An arginine sits on a strand of the target, a thioesterase domain-containing protein from an Acidobacteriota bacterium, and offers its positive charge beside a patch of valine and leucine. A nanobody of 113 residues is modelled against this surface. Everything said here about binding, structures and outcomes alike, comes from computation and not from measurement.

Target: MSMERTPTSPTPYSAHLGIEIVETGDGTALLRLPLLEHICNRRGVVHGGALASLLDSALGTAVISSIDHEEWCGTLQLSVQYNDPARRGPLVGVGRVVRRGRHVAFAEGEVTDGEGQIVARAHGTWVIWPGHPDGEATSS

Starting nanobody: EVQLVESGGGVVQPGGSLRLSCVASRINFRLLAVAWYRQTPGNQRDWLATIFSDGETNYADSVKGRFTVSRDNAKNTVYLQMNSLRPEDTALYYCRDFVYNYWGQGTLVTVSS

Computed backbone of the complex, before any changes:
Amino acid sequence: MSMERTPTSPTPYSAHLGIEIVETGDGTALLRLPLLEHICNRRGVVHGGALASLLDSALGTAVISSIDHEEWCGTLQLSVQYNDPARRGPLVGVGRVVRRGRHVAFAEGEVTDGEGQIVARAHGTWVIWPGHPDGEATSS
Amino acid sequence: EVQLVESGGGVVQPGGSLRLSCVASRINFRLLAVAWYRQTPGNQRDWLATIFSDGETNYADSVKGRFTVSRDNAKNTVYLQMNSLRPEDTALYYCRDFVYNYWGQGTLVTVSS
Repeated sequence: MSMERTPTSPTPYSAHLGIEIVETGDGTALLRLPLLEHICNRRGVVHGGALASLLDSALGTAVISSIDHEEWCGTLQLSVQYNDPARRGPLVGVGRVVRRGRHVAFAEGEVTDGEGQIVARAHGTWVIWPGHPDGEATSS
Repeated sequence: EVQLVESGGGVVQPGGSLRLSCVASRINFRLLAVAWYRQTPGNQRDWLATIFSDGETNYADSVKGRFTVSRDNAKNTVYLQMNSLRPEDTALYYCRDFVYNYWGQGTLVTVSS
């Protein structure tokens, strides 16, 4: 039972950005991203790509928390709407599963900035495989 | 279906203190990240403070040093300790859950002599 889920730690890419998993379970996830220079454009505004990365991680982590530990998932579609510039951290990414079928899961979520304002929203689709693909059984 | 329930508001003199509480109406709804806001008539809700399930906190500059957010995970409760209250702190105070964006109905704080 204990060795069949993907780790709860961030992937190498997410860790490089500074994304932290605060808590996840029951089809939800709460992630945090400190506002650091490397995630901002030249004007000190958080790059849209960083917001998308936080959302992909938050929604994907929520999906992982809702599937069997034998199963694996990957992003099939992520759509992001950027509602406001983000200039204050930390950024808080939330994901929640909207519907889970046998082969796909749908999730949604948002990013809130350090002043409590929602700055981006997303929805997406994850494919679910019945087992881990070869060469991906360890965290990467 | 889930409501957040704020309590602890009331009338207090300037310089006084109050502690507000925020709980979920459903016993199995765990509060992961909660923020406090306040609102005066005719204005937008102002963010005050956030606390995460791992205990990290953030504060608006306007309340740093006077307000402290805390949590008791065993009671699934988040608190806002308000010290050195001023008439300008008079407002309706709300808590908000980040996971599903549930809000409470608010608890009124009145600071007056």

Both chains are numbered sequentially, without antibody numbering conventions. Mutations are always in the binder, and the residues they touch belong to the target. Each round is compared with the working design, the best so far.

What happens with Ser53→Met and Asn58→Glu, both in CDR2? The serine hydrogen-bonds to Glu23, and the asparagine rests against Pro90.

Prediction: The pair is computed to be strongly unfavorable, and no reliable pose emerges. Methionine lacks the hydroxyl that serves Glu23, though either mutation could be responsible.

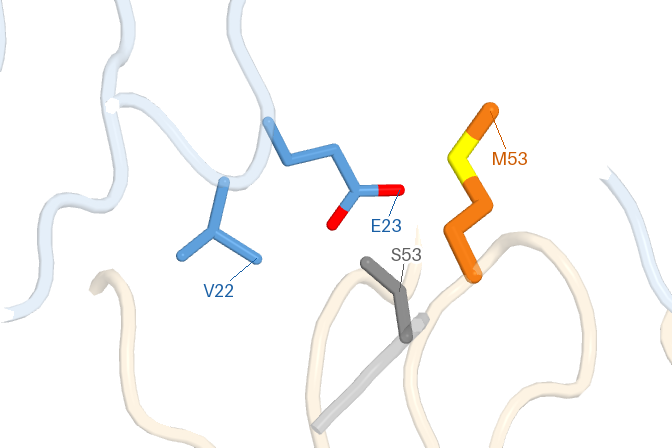
Ser53→Met near target Val22 and Glu23, with the old side chain gray, the new one orange and the target blue. Here and below, any dashes link polar atoms that lie close in one sampled model; the text goes by what most predictions agree on, which may be fewer bonds.

How about Arg30→Met in CDR1 with Phe52→Asn in CDR2? The arginine forms a salt bridge with Glu23, while the ring lies against Arg32 and Val92.

Prediction: This variant is far inferior by the score, and its placement is uncertain. Giving up a charge pair and a nonpolar contact together may cost too much.

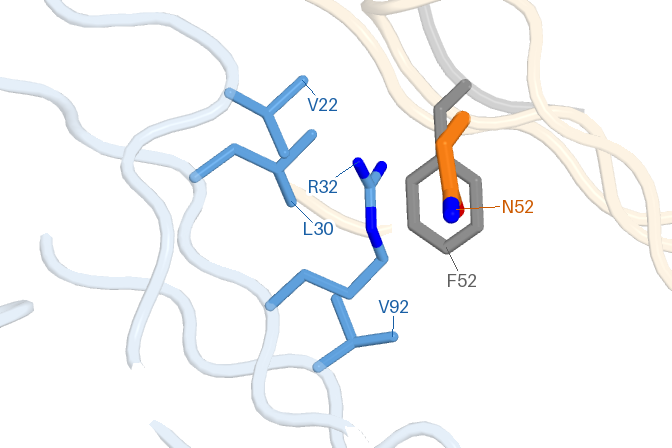
Phe52→Asn, overlaid on the earlier pose, with target Val22, Leu30, Arg32 and Val92.

Now take Asp54→Glu in CDR2 and Phe98→Gln in CDR3. The aspartate touches Val22 and pairs with Arg32, and the phenylalanine covers Val92 and Thr112. What follows?

Prediction: The change is computed to be very unfavorable, leaving no dependable model of the complex. Glutamate keeps the charge but moves it outward, and glutamine's amide probably suits a valine surface poorly.

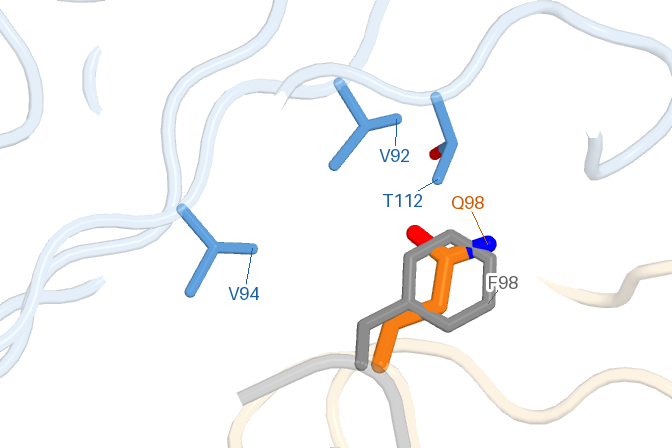
Phe98→Gln beside target Val92, Val94 and Thr112.

What of Phe98→Leu with Val99→Met, neighbors in CDR3? The ring contacts Val92 and Thr112, while the valine meets Thr28 and makes a backbone hydrogen bond to the target's Arg96.

Prediction: The pair is superior by the score and becomes the working design. Leu98 only grazes Val92 and Val94, and the binder's Arg96 loses a hydrogen bond to Thr112. Met99, however, keeps the backbone bond and spreads across Thr28, Ala29, Leu30 and Val94. Its flexible nonpolar chain plausibly fills space that valine cannot reach.

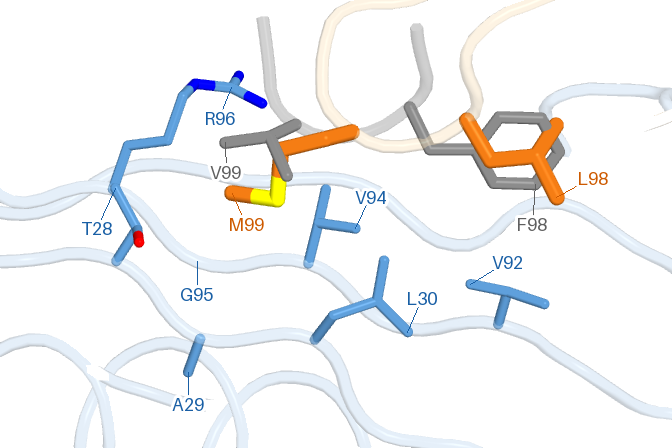
Val99→Met and Phe98→Leu among target Thr28, Ala29, Leu30, Val92, Val94 and Arg96.

Suppose CDR3 takes Arg96→Ser and Met99→Thr. This arginine hydrogen-bonds to the backbone of Gly116, and the methionine spans the patch from Thr28 to Val94. Which way does it go?

Prediction: These mutations are computed to be highly unfavorable, with no trustworthy pose. Both side chains likely become too short to reach all their partners.

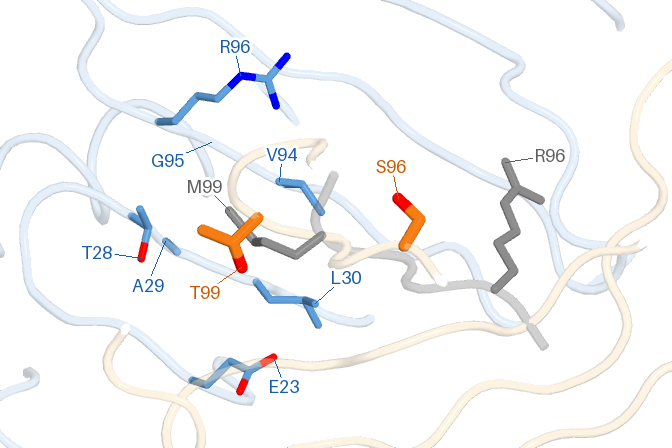
Met99→Thr and Arg96→Ser, with target Thr28, Ala29, Leu30, Val94 and Arg96.

What do Leu32→Phe in CDR1 and Glu56→Phe in CDR2 bring? The leucine lies against Glu23 and Leu30, and the glutamate against Arg32.

Prediction: Together they are computed to be favorable, and both are carried forward. Phe32 keeps the same partners, while Phe56 touches Arg32 and adds Pro90. Flat rings can sit well against arginine and proline, but the gain cannot be assigned to either mutation.

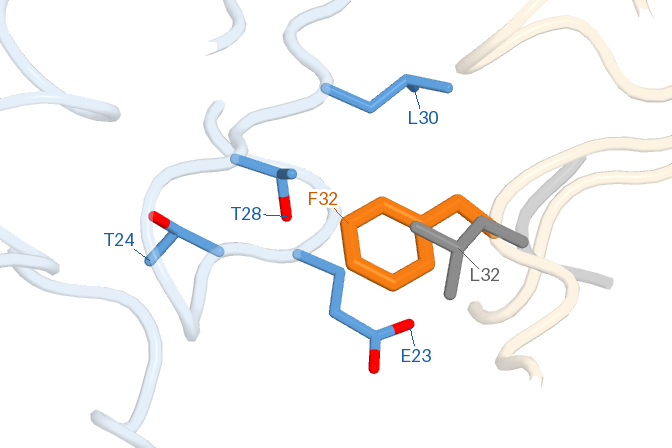
Leu32→Phe with target Glu23, Thr24, Thr28 and Leu30.

And Arg30→Pro with Leu98→Phe? The arginine now bridges to both Glu4 and Glu23, and the leucine brushes Val94 and Glu110.

Prediction: By the score, the variant is much inferior. Phe98 settles on Val92 and Thr112, and framework Trp47 gains contact with Gly116, but Pro30 makes no lasting contact. The missing salt bridges are a likely cost, and proline may also distort the loop.

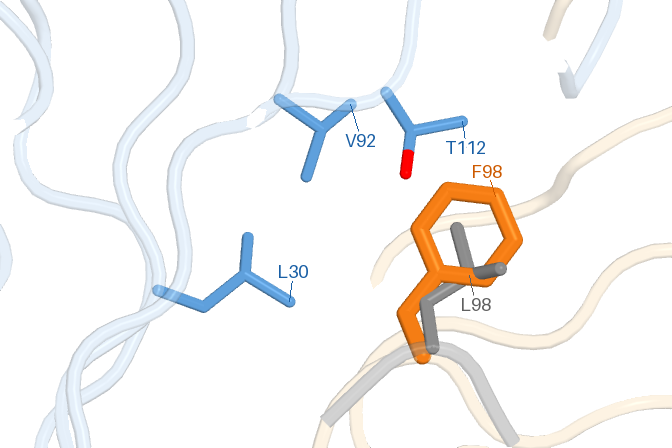
Leu98→Phe near target Leu30, Val92 and Thr112.

Consider Phe56→Leu with Asn101→Trp in CDR3. The ring touches Arg32 and Pro90, and the asparagine hydrogen-bonds to Glu110. How does this pair fare?

Prediction: It is computed to be unfavorable. Trp101 keeps a hydrogen bond to Glu110 and lies against Ile118, but Leu56 no longer reaches Pro90. Asp54 also leaves Val22, and the binder's Arg96 loses its bond to Gly116, so the bulky indole may be shifting the fit.

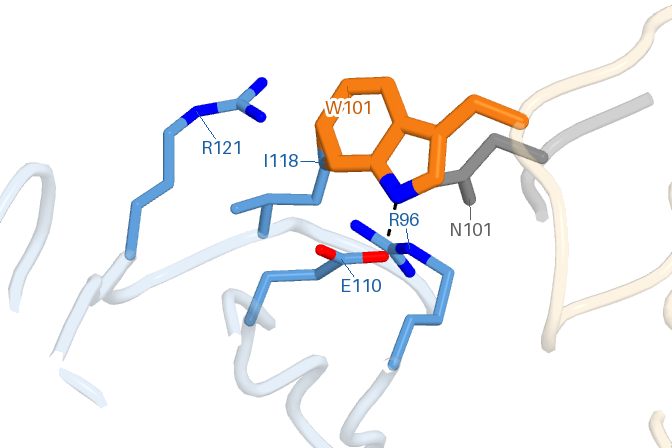
Asn101→Trp with target Arg96, Glu110, Ile118 and Arg121.

Where do Asp54→Tyr and Asn101→Leu lead? The aspartate touches Val22 and forms a salt bridge with Arg32, while the asparagine bonds to Glu110.

Prediction: The result is far inferior by the score, and the binder cannot be placed with confidence. Two charged target residues probably lose their partners, since tyrosine is neutral and leucine's side chain cannot hydrogen-bond.

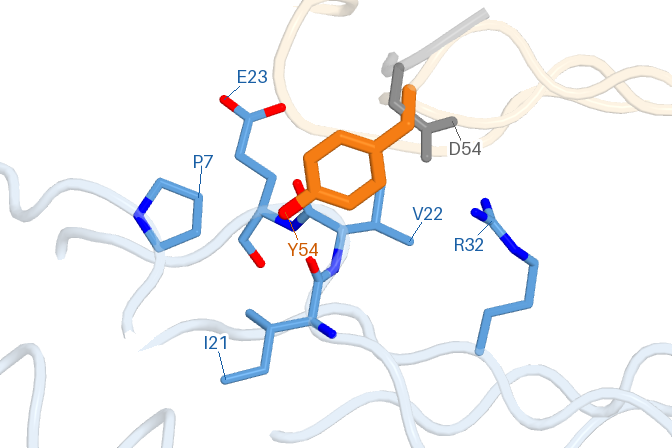
Asp54→Tyr, overlaid on the earlier pose, near target Val22, Glu23 and Arg32.

What if CDR2 receives Phe52→Tyr and Asp54→Trp? The phenylalanine nestles among Val22, Leu30, Arg32 and Val92, next to the aspartate that pairs with Arg32.

Prediction: The combination is computed to be strongly unfavorable, and the pose is unresolved. A hydroxyl may fit badly in this largely nonpolar spot, and tryptophan replaces a charge with bulk.

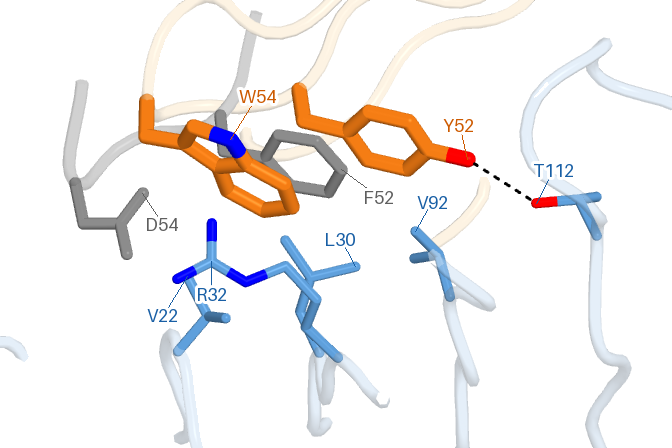
Phe52→Tyr and Asp54→Trp by target Val22, Leu30, Arg32 and Val92.

How does the interface respond to Arg30→Ser and Tyr100→Asn? The arginine pairs with Glu4 and Glu23, and the CDR3 tyrosine leans on the target's Arg96.

Prediction: This design is greatly inferior by the score. Neither new residue holds a stable contact. Phe32 also loses Leu30, Asp54 loses Val22 and Asn101 loses its bond to Glu110, which suggests a loosening across all three loops.

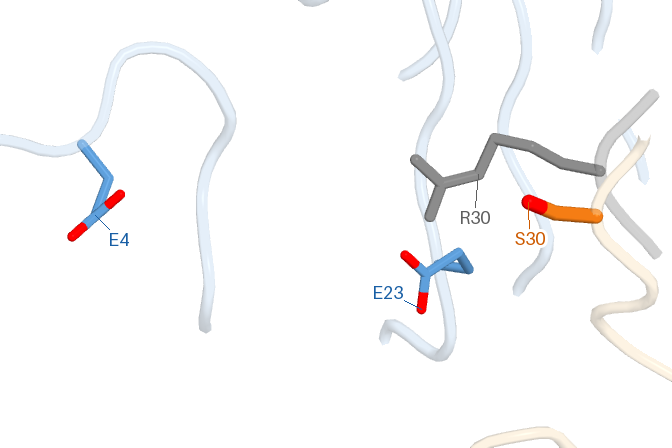
Arg30→Ser facing target Glu4 and Glu23.

Next come Arg30→His and Phe52→Glu, replacing the partner of Glu4 and Glu23 and the ring among Val22, Leu30, Arg32 and Val92. What should we expect?

Prediction: They are computed to be very unfavorable, with no convincing pose. Histidine is shorter than arginine and mostly neutral. Glutamate could in principle pair with Arg32, but would likely bury its charge among nonpolar residues.

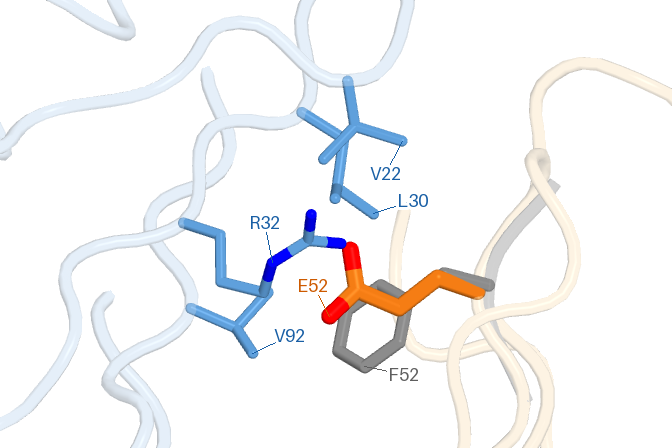
Phe52→Glu, overlaid on the earlier pose, with target Val22, Leu30, Arg32 and Val92.

What comes of Phe32→Tyr and Asp54→Gln? The ring contacts Glu23 and Leu30, and the aspartate contacts Val22 and Arg32.

Prediction: The variant is markedly inferior by the score, and its binding mode is uncertain. Every replacement of Asp54 so far has failed, even the charged glutamate, so a short acid may matter here. Each came with a second mutation, however, in this case an added hydroxyl.

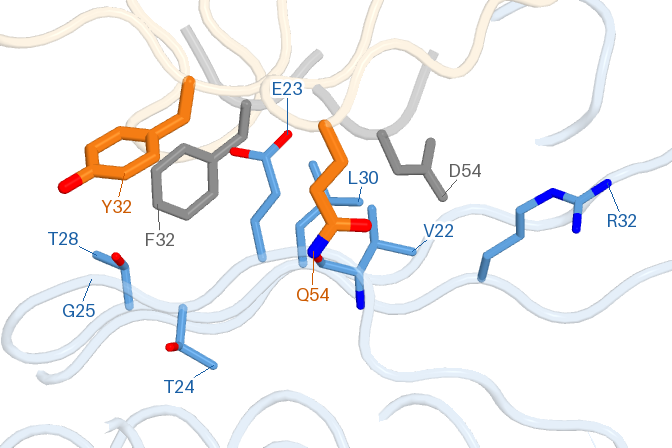
Phe32→Tyr and Asp54→Gln near target Val22, Glu23, Leu30 and Arg32.

Take Phe52→Leu with Phe56→Glu. The first ring touches Val22, Leu30, Arg32 and Val92, and the second Arg32 and Pro90. What is the effect?

Prediction: The pair is computed to be favorable and enters the working design. Leu52 touches only Val92, while Glu56, the starting residue restored, forms a salt bridge with Arg32. The binder's Arg96 regains its bond to Thr112 and meets Ile118, and Trp47 meets Gly116, although Phe32 loses Leu30 and Met99 loses Ala29. A smaller, still nonpolar residue at 52 may let the binder settle differently.

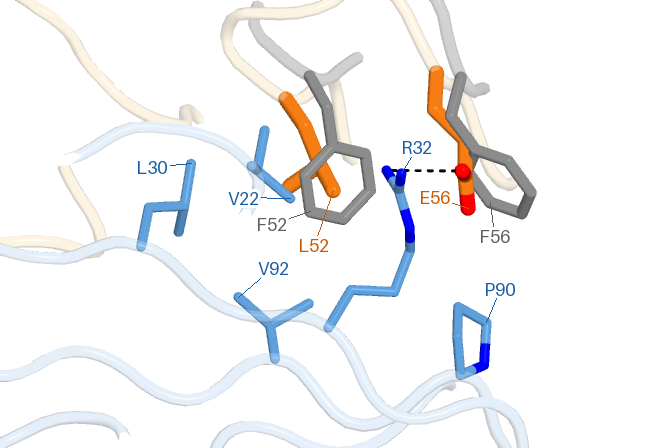
Phe52→Leu and Phe56→Glu with target Val22, Leu30, Arg32, Pro90 and Val92.

What about Leu98→Phe with Tyr100→Asn? The leucine now sits on Val92 and Thr112, and the tyrosine on the target's Arg96.

Prediction: By the score, this is far inferior. Phe98 finds no new partners, and Asn100 scarcely reaches the arginine. The hydrogen bonds from binder Arg96 to Gly116 and from Asn101 to Glu110 disappear. Tyrosine's broad face may help hold CDR3 in position.

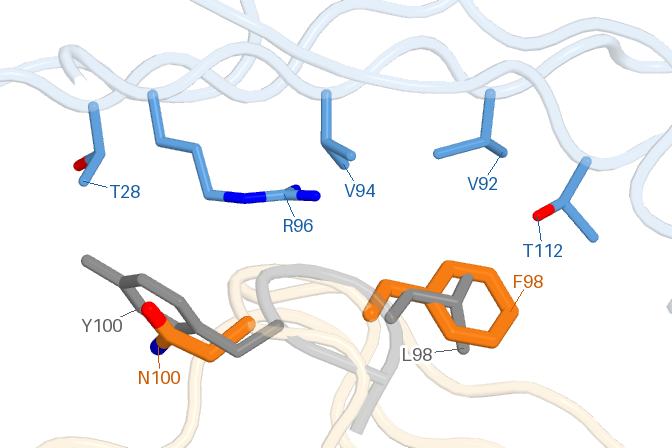
Leu98→Phe and Tyr100→Asn near target Val92, Arg96 and Thr112.

How do Asn58→Asp and Leu98→Ile compare? The asparagine now hydrogen-bonds to the backbone of Gly114, and the leucine contacts Val92 and Thr112.

Prediction: They are computed to be unfavorable. Asp58 only skims Gly89, Pro90 and Gly114, Ile98 makes glancing contacts around Val92 and Thr112, and binder Arg96 loses its bond to Gly116. Aspartate cannot donate a hydrogen bond as the amide can, and isoleucine's earlier branch may fit less well.

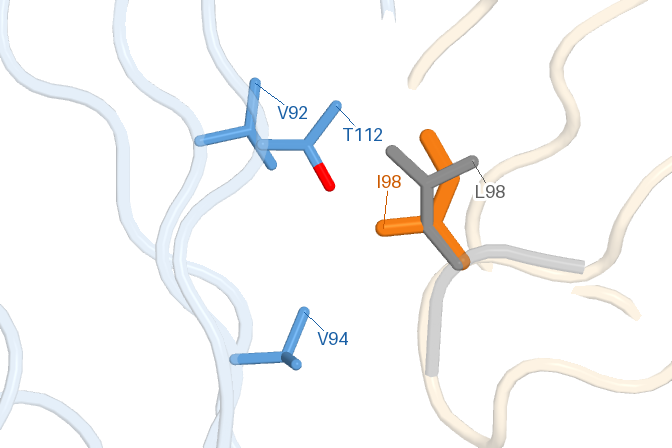
Leu98→Ile beside target Val92, Val94 and Thr112.

What happens with Phe32→Leu and Tyr100→Leu? These rings rest on Glu23 and the target's Arg96, respectively.

Prediction: The outcome is computed to be strongly unfavorable. Leu32 has no persistent contact, and Leu100 meets Thr28 instead of the arginine. Binder Arg30 and Leu31 gain packing around Glu23, but Ala33 loses Leu30, Tyr37 loses its bond to Gly116 and Trp47 loses Gly114. Without the rings, the binder seems to shift on the site.

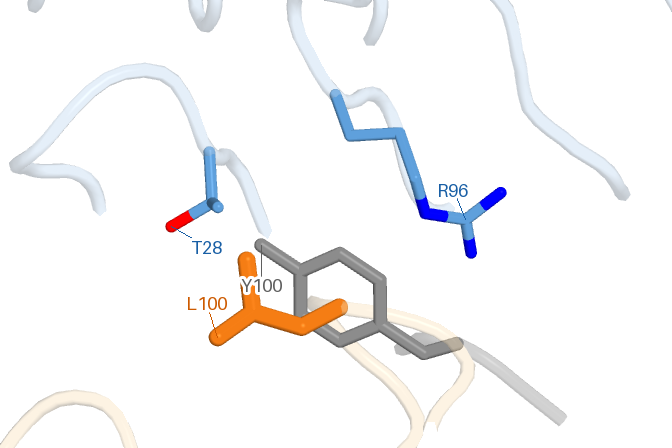
Tyr100→Leu with target Thr28 and Arg96.

The best design overall carries Leu32→Phe, Phe52→Leu, Phe98→Leu and Val99→Met. It is far superior to the start by the score, and its interface is predicted with confidence.

Final nanobody: EVQLVESGGGVVQPGGSLRLSCVASRINFRLFAVAWYRQTPGNQRDWLATILSDGETNYADSVKGRFTVSRDNAKNTVYLQMNSLRPEDTALYYCRDLMYNYWGQGTLVTVSS

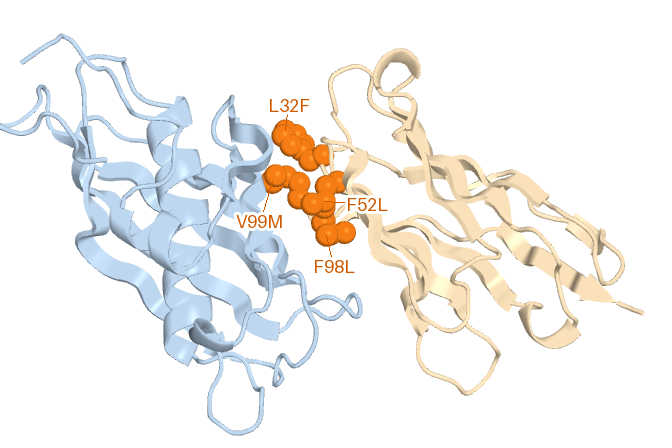
The final complex, with the target pale blue, the binder pale orange and the side chains that differ from the start as orange spheres.

What does this target want? Mutations came in pairs, so the preference at any one position is an inference. The predictions favor matched charges: binder Arg30, helped by the hydroxyl of Ser53, for target Glu23, and binder Asp54 and Glu56 for target Arg32. Position 56 also accommodates phenylalanine.

On the nonpolar patch of Leu30, Val92 and Val94, they favor leucine at binder positions 52 and 98 and the long reach of methionine at 99. Rings suit the flanks, with Phe32 against Glu23 and Tyr100 against the target's Arg96. Binder Tyr37, Asn58 and Arg96 hydrogen-bond to the backbone of the Gly114–Gly116 loop, Trp47 lies against it, and Asn101 bonds to Glu110.

The predictions argue against removing the charge at 30, lengthening or neutralizing Asp54, placing polar groups at 52 or 98, putting an acid at 58, shrinking the rings at 32 and 100, or replacing Asn101 with a bulky or nonpolar side chain.